User: A cysteine lies among the mostly nonpolar residues of this site, on a phosphotyrosine protein phosphatase I domain-containing protein from a Phycisphaerae bacterium.

The target sequence, possibly a single domain, is MTDRPRIMFLCTANSARSQLAEAILRDRAGDEMTACSAGTHPATVHPLAIKVLEEVGINADGLRSTTVEEVLAEGPVTLTIAVCAAASEKCPVVAGEQVQAWPFDDPASCQGDEEARRQAFRTARDQIAQKIDRWLASERS

The starting 67-residue minibinder is SENEEALKELEEFYEYVKKNYPNSRYFSTLEAYYAMKRFVGDITKEQLERIKKVFMKALEEEAKERQ

The predicted pose of the binder on its target:
């Protein structure tokens, strides 16, 4: 077991859900574990992901869309958490001992106006934070 | 195509690691990576070589620690 677990949130684009998860985990437990994220086909960090994190005082500085190769080149990963809709026919990841799949709808797929899109990101932020809080409670007990 | 060839080589690499490093803490990450790449079908030979190099370095270092 390493001194400090390194948790990688994995999705395709690494633009929204995995960025939210990384920032929230770092905010909640950054002194206990290292949070990072990657995409299998990285794009750019969605501006609304940064915005909704800042709305609740969570630091979004330094968030980047990165490859799995880049994350692994910096050191070992203790746990990979795939961030996708597990109920979706399009999420191929099967949970195992050192891989989890956390289902969240993609807030970037919202087709509403700017306020509706921002609210979709707030909902995703809050759902991800709730999952992280529950997961941390189970890890600390 | 080049994409199809790279994906087949990724599958071969996944099977190699499954056979030779089944208890590695890195195997589950490789499995998730492979599953997502197989579903999307979007990998280049350059990406394949980078990911294989990084995983093999990690796997070999872990194996030395366990000896």
């Amino acid at each position: 077991m390493t001194d400090r677990p390194r948790i990688m949130f994995l999705c395709t684009a690494n633009s929204a859900r995995s960025q939210l998860a990384e920032a929230i985990l770092r905010d909640r437990a950054g002194d206990e574990m290292t949070a990072c994220s990657a995409g299998t086909h990285p794009a750019t960090v969605h501006p609304l992901a940064i915005k909704v994190l800042e709305e609740v005082g969570i630091n979004a500085d330094g968030l980047r869309s990165t490859t799995v190769e880049e994350v692994l080149a910096e050191g070992p990963v203790t746990l990979t958490i795939a961030v996708c809709a597990a109920a979706s026919e399009k999420c191929p990841v099967v949970a195992g001992e050192q891989v989890q799949a956390w289902p969240f709808d993609d807030p970037a797929s919202c087709q509403g106006d700017e306020e509706a899109r921002r609210q979709a990101f707030r909902t995703a932020r809050d759902q991800i934070a709730q999952k992280i809080d529950r997961w941390l409670a189970s890890e600390r007990s | 195509s080049e994409n199809e060839e790279a994906l087949k080589e990724l599958e071969e690499f996944y099977e190699y690691v499954k056979k030779n490093y089944p208890n590695s803490r890195y195997f589950s990450t490789l499995e998730a990576y492979y599953a997502m790449k197989r579903f999307v079908g979007d990998i280049t030979k350059e990406q394949l070589e980078r990911i294989k190099k990084v995983f093999m370095k990690a796997l070999e270092e872990e194996a030395k620690e366990r000896q």

How do they meet?

Expert: All structures here are computed, and each effect comes from comparing predicted interfaces, not from measurement. The binder's second helix lays Met36 against that cysteine, the target's Cys11, and nearby Leu10, Thr40 and Val93. Its third helix covers the target's Val68, Glu69 and Leu72, with binder Arg50 forming a salt bridge to Glu69. Every swap is made in the binder and judged against the current lead, initially the starting design.

User: What do F39L and I51V do in the first trial?

Expert: They are expected to make little difference, so the lead stays. Leucine rests on the target's Pro92 as phenylalanine does, suggesting the ring is dispensable. In the third helix, the shorter valine keeps the target's Glu69 but loses Val68, while binder Met36 slips off Val93.

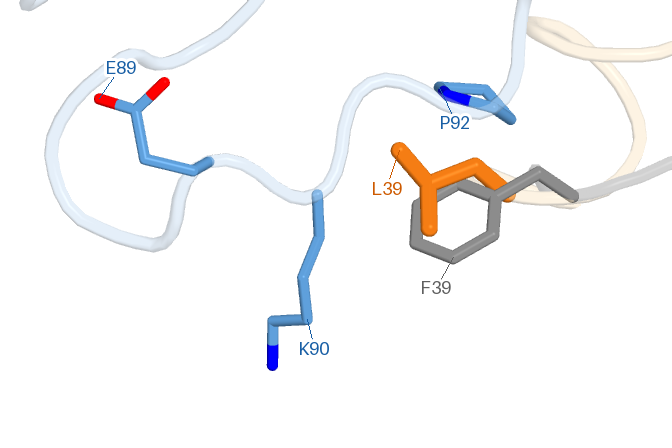
F39L beside the target's Glu89, Lys90 and Pro92, with the old side chain gray, the new one orange and target residues blue. Dashes in these pictures mark polar contacts in a single prediction; the text counts only contacts that most of the models share.

User: How about Y26W, F39E and D42E?

Expert: No real change is expected, and none is kept. The broader tryptophan adds the target's Leu72 and Val77 to tyrosine's contact with Pro76. Glu39 only grazes the target's Pro92, while the longer Glu42, in a binder loop, leans more firmly on His41. Gains and losses may cancel.

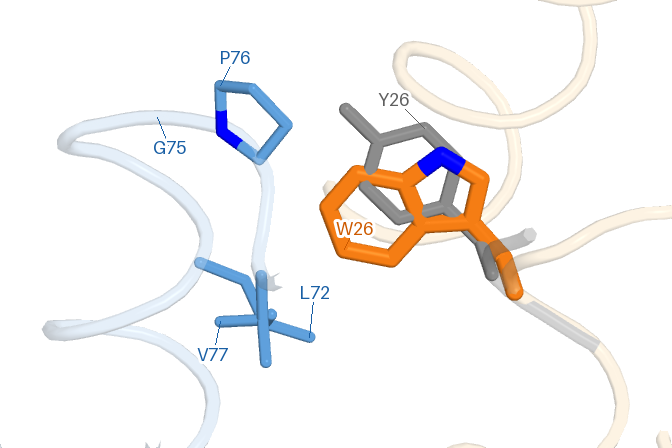
Y26W with the target's Leu72, Gly75, Pro76 and Val77.

User: And Y26M with I51K?

Expert: This pair is expected to hurt badly and is dropped. The variant cannot be placed reliably on the target. It removes the ring lying on the target's Pro76 and puts a charge where isoleucine covers Val68 and Glu69. Either could disrupt the fit.

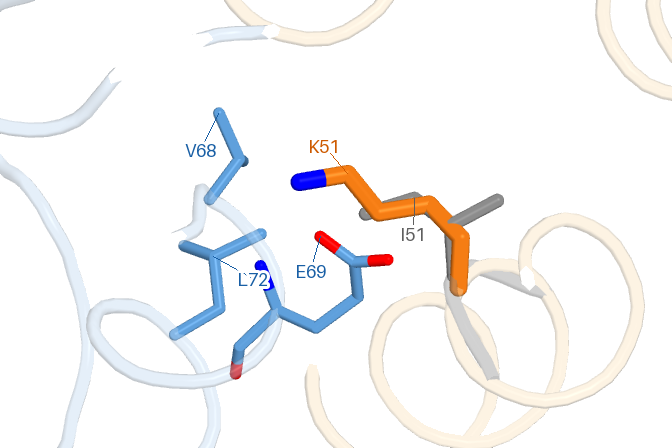
I51K overlaid on the earlier pose, near the target's Val68, Glu69 and Leu72.

User: What comes of R25F, Y33M and M36S?

Expert: Together they are expected to hurt severely, so the lead stands. The binding mode becomes uncertain. Binder Arg25 only skims the target, but Tyr33 covers its Thr40 and Val68, and Met36 fills the patch around Cys11. A small, polar serine would probably leave a cavity there, though the trial cannot apportion blame.

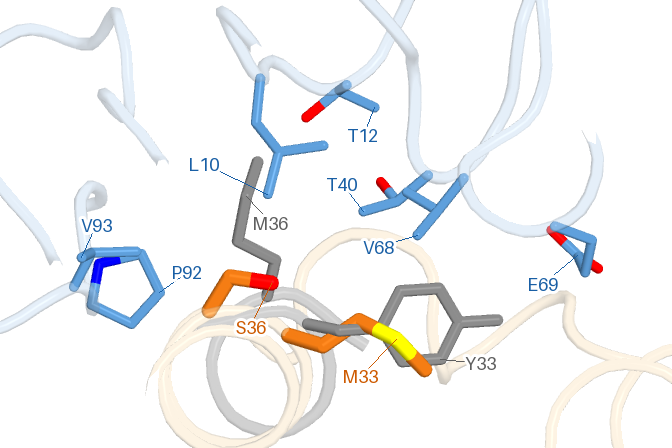
M36S and Y33M overlaid on the earlier pose, with target residues including Leu10, Thr40, Val68 and Val93.

User: What about D42P alone?

Expert: It is expected to be neutral and is not adopted. Aspartate brushes the target's His41, whereas proline settles against it and the binder backbone forms a hydrogen bond to it. The closer contact brings no evident benefit.

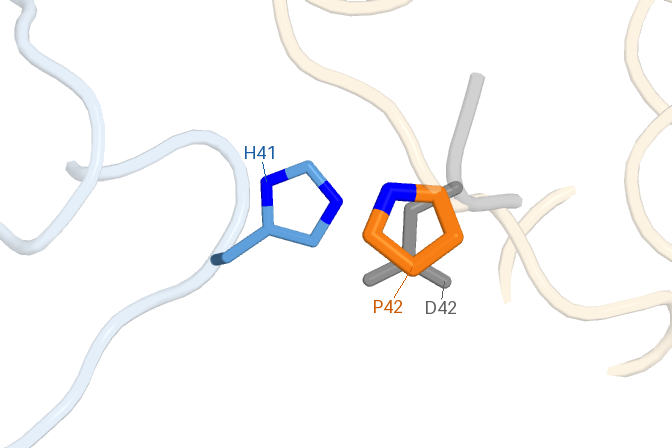
D42P next to the target's His41.

User: How do R25Q and V40E fare?

Expert: They are expected to help, and both enter the current lead. Gln25, like the arginine, just skims the target's loop around Pro76. At binder position 40, in the second helix, valine has no consistent partner, but glutamate hydrogen-bonds to the target's Thr12 and Thr40. Threonine hydroxyls suit a carboxylate, making this the likelier source of the gain, although the swaps come together.

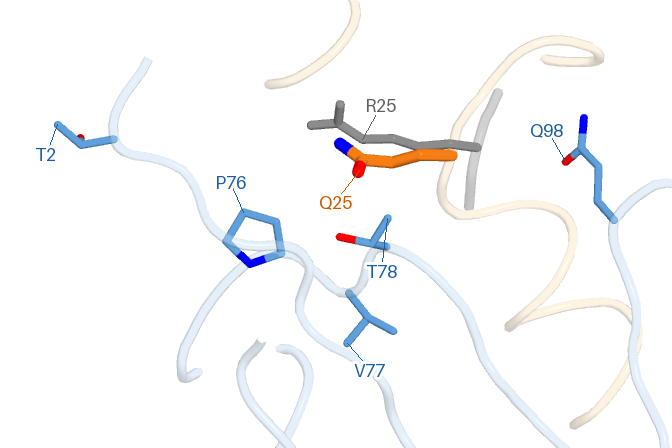
R25Q near the target's Pro76, Val77, Thr78 and Gln98.

User: What follows from E40K, D42E and I51M?

Expert: Expect them to hurt greatly, so none is retained. No dependable arrangement emerges. Lysine cannot accept the hydrogen bonds that binder Glu40 makes with the target's threonines, a plausible cause. However, binder Asp42, now bonded to the target's His41, and Ile51, against Val68 and Glu69, change too.

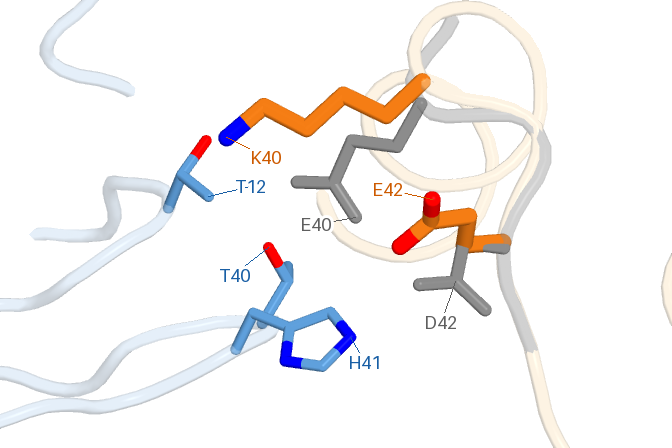
E40K and D42E overlaid on the earlier pose, beside the target's Thr12, Thr40 and His41.

User: And Q25R with K37F?

Expert: The combination is expected to hurt and is set aside. The restored arginine lies against the target's Pro76. Phe37 touches the target's Thr40 and His41 but lacks lysine's hydrogen bond to the Thr40 backbone. Binder Tyr33 also loses contact with that threonine, and Glu40 its hydrogen bond there, so the ring may crowd its neighbors.

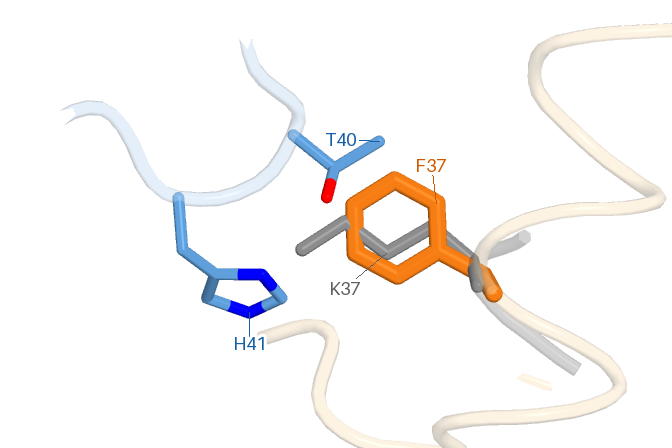
K37F with the target's Thr40 and His41.

User: What does M36L do?

Expert: The expected effect is negligible, and methionine stays. Leucine covers the same target residues, Leu10, Cys11 and Thr40, and adds Val93. Either medium-sized hydrophobic side chain seems to fill this patch.

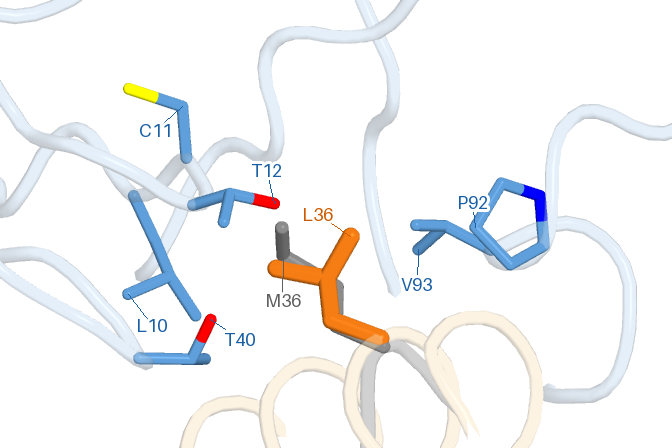
M36L among the target's Leu10, Cys11, Thr12, Thr40, Pro92 and Val93.

User: How about T29L and K37Y?

Expert: These are expected to hurt considerably and are discarded. The binder's placement is no longer clear. Both swaps remove a hydrogen bond, from binder Thr29 to the target's Thr80 and from Lys37 to the target's Thr40 backbone. Both also add bulk to the contacting helix, which may matter more.

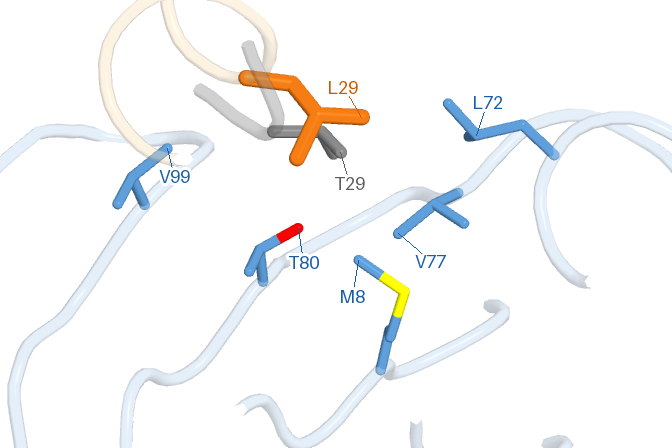
T29L near the target's Met8, Leu72, Val77, Thr80 and Val99.

User: What happens with Y26W, E40Y and F55W?

Expert: The trio is expected to hurt sharply, leaving the lead unchanged. The modelled complex is unreliable. Tryptophan at binder position 26 is tolerated in an earlier trial, so suspicion falls on losing the carboxylate beside the target's Thr12 and Thr40, or on enlarging the ring that meets Leu72 from position 55.

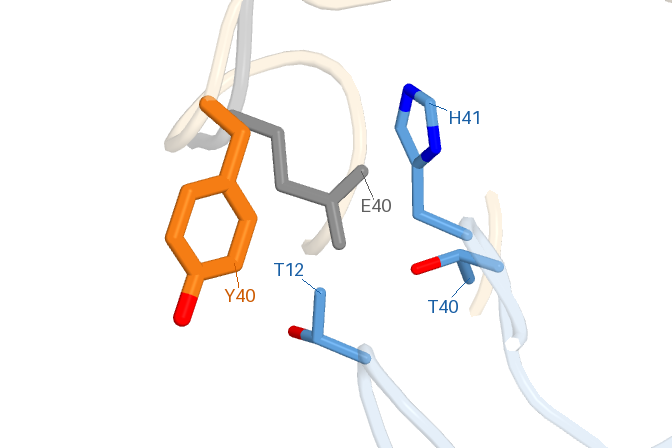
E40Y overlaid on the earlier pose, by the target's Thr12, Thr40 and His41.

User: And A32Y by itself?

Expert: This swap is expected to hurt a great deal, so alanine remains. Its methyl group points from the second helix toward the target's Leu10, Thr80 and Val93, touching them lightly. With tyrosine, no convincing fit is found. The gap is probably too shallow for a ring.

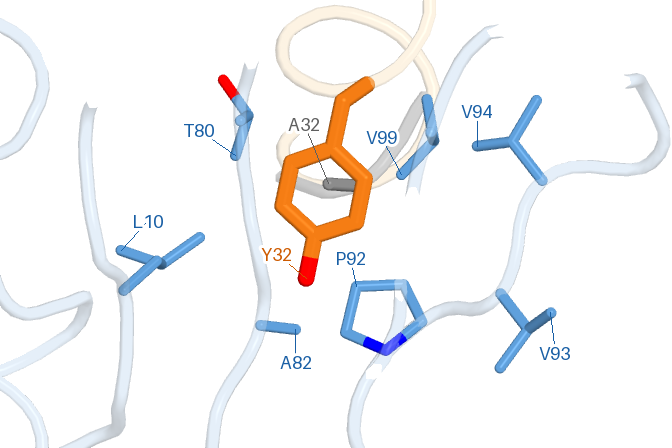
A32Y among target residues including Leu10, Thr80, Val93 and Val99.

User: What about V54T?

Expert: It is expected to help and joins the current lead. Threonine has nearly valine's shape and meets the same target residues, Glu69 and Leu72. A hydroxyl may be more comfortable beside the glutamate, and elsewhere binder Arg38 gains a salt bridge to the target's Glu97. The local contacts alone do not explain the improvement.

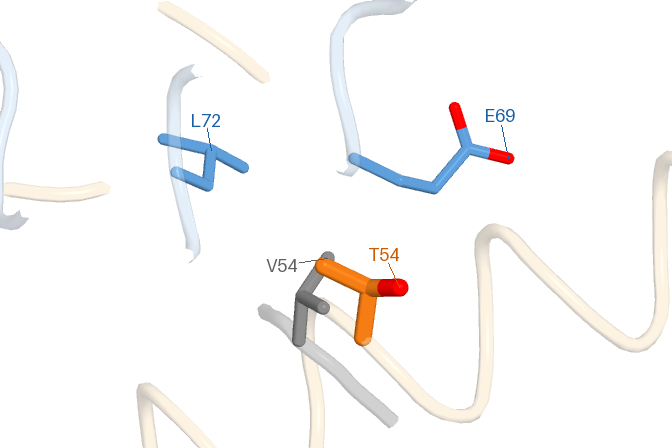
V54T against the target's Glu69 and Leu72.

User: How does E40Q fare?

Expert: It is expected to hurt heavily, and glutamate is kept. The binder loses its well-defined position. Glutamine is about the same size but uncharged, so the carboxylate's hydrogen bonds to the target's Thr12 and Thr40 appear important. The starting design manages with valine, however, so the charge is not essential in every setting.

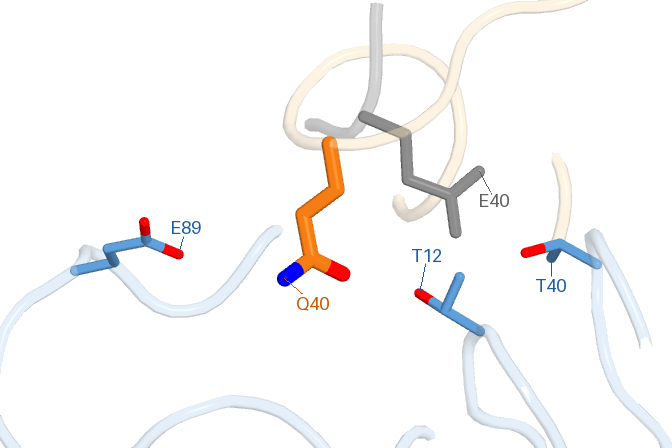
E40Q overlaid on the earlier pose, with the target's Thr12, Thr40 and Glu89.

User: And S28P?

Expert: Proline is expected to help here and is carried forward. Serine hydrogen-bonds to the backbone of the target's Thr80, whereas proline rests on Gln98. Binder Thr29 and Ala32 also let go of Thr80, and Glu31 of Val99, while Ala35 and Met36 gain the target's Val93. Proline often suits a helix's first turn, and it may reseat this one toward the nonpolar patch.

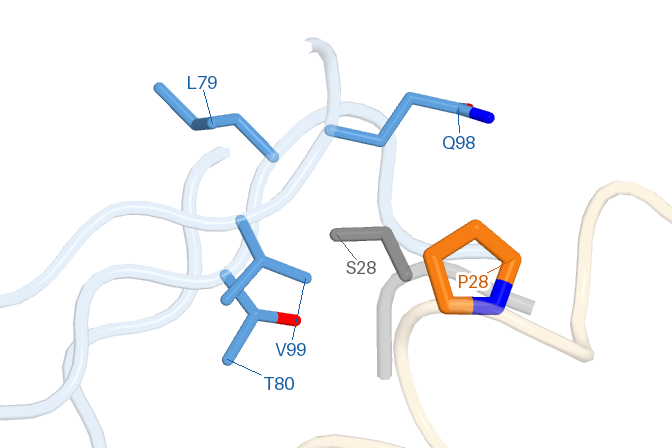
S28P near the target's Leu79, Thr80, Gln98 and Val99.

User: What does D42K do?

Expert: It is expected to hurt substantially and is not kept. The variant has no trustworthy placement, yet Asp42 makes no lasting target contact in the current lead, so contacts offer no explanation. Proline and glutamate are tolerated earlier, which hints that positive charge is the problem in this binder loop.

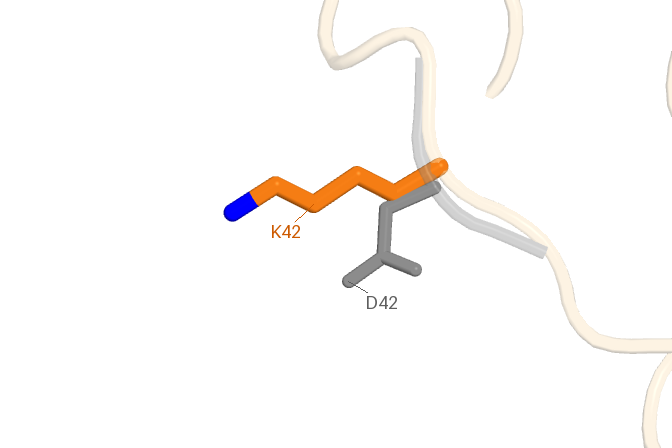
D42K overlaid on the earlier pose, with no target residue close enough to draw.

User: How about F39E and T44S?

Expert: They are expected to leave things much as they are, so the lead holds. Glu39 lies on the target's Pro92 in phenylalanine's place, and neither residue at loop position 44 consistently reaches the target. Binder Thr29 regains its hydrogen bond to the target's Thr80 and Ala35 meets Pro92, without apparent advantage.

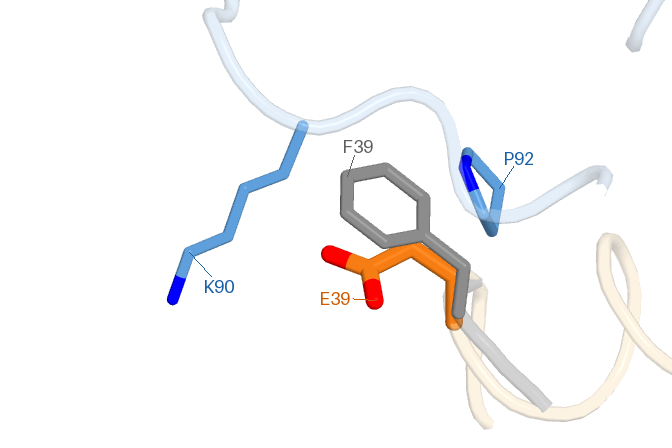
F39E beside the target's Lys90 and Pro92.

User: What comes of N23K, A35F and K37L?

Expert: The set is expected to help, and all three join the current lead. Binder position 23 stays clear of the target. Where alanine touches the target's Val93, Phe35 spreads over Pro92 and Val94, a good nonpolar match. Leu37 stays against the target's Thr40 without lysine's hydrogen bond. Meanwhile, binder Tyr33 gains a hydrogen bond to the target's Glu69, and Ile51 leaves Val68 and Glu69. No swap can be credited alone.

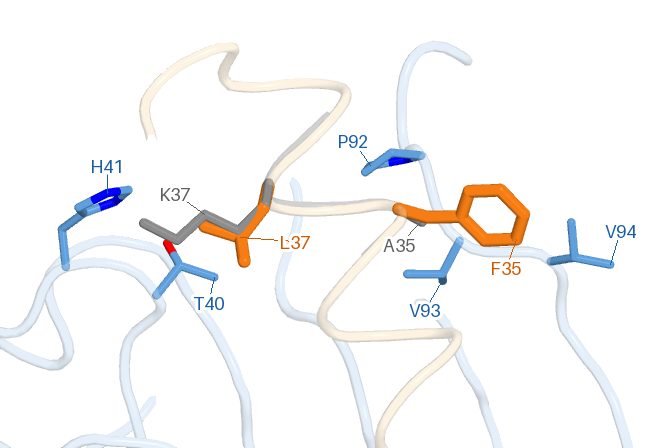
A35F and K37L with the target's Thr40, His41, Pro92, Val93 and Val94.

User: And F35L?

Expert: No appreciable effect is expected, so phenylalanine stays. Leucine keeps the target's Pro92 and Val94 and adds Val93, suggesting that hydrophobic cover serves here with or without a ring.

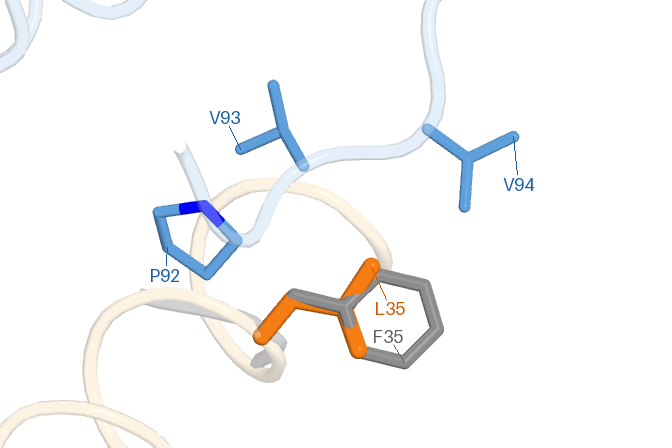
F35L against the target's Pro92, Val93 and Val94.

User: Which design is best overall?

Expert: It carries N23K, R25Q, S28P, A35F, K37L, V40E and V54T. Its predicted interface is confidently placed and far better than the starting one.

Its sequence is SENEEALKELEEFYEYVKKNYPKSQYFPTLEAYYFMLRFEGDITKEQLERIKKTFMKALEEEAKERQ

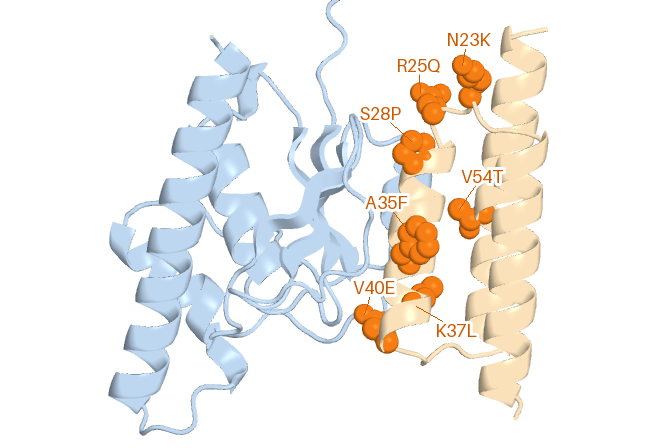
The whole final complex, with the target pale blue, the binder pale orange and side chains that differ from the start as orange spheres.

User: So what does this target want from a binder?

Expert: The predictions favor a helix with a hydrophobic center and a polar anchor. At the center, binder position 36 takes methionine or leucine against the target's Leu10, Cys11 and Val93. Position 35 takes phenylalanine or leucine over Pro92 and Val94, while position 32 suits a small alanine. The anchor is binder Glu40, hydrogen-bonded to the target's Thr12, Thr40 and His41.

Around these, the favored design has Pro28 on the target's Gln98, Leu37 on its Thr40, and Tyr33 reaching its Val68 and Glu69. Binder Arg50 pairs with that glutamate, and Tyr26, Thr54 and Phe55 cover the target's Leu72. Several of these are never varied alone, so their individual needs are less certain. Position 39 is forgiving.

The predictions most clearly disfavor tyrosine at binder position 32, glutamine at 40 and lysine at 42. Rings at 37, serine at 36, leucine at 29 and lysine at 51 also warrant caution, though each hurts only as part of a group of swaps.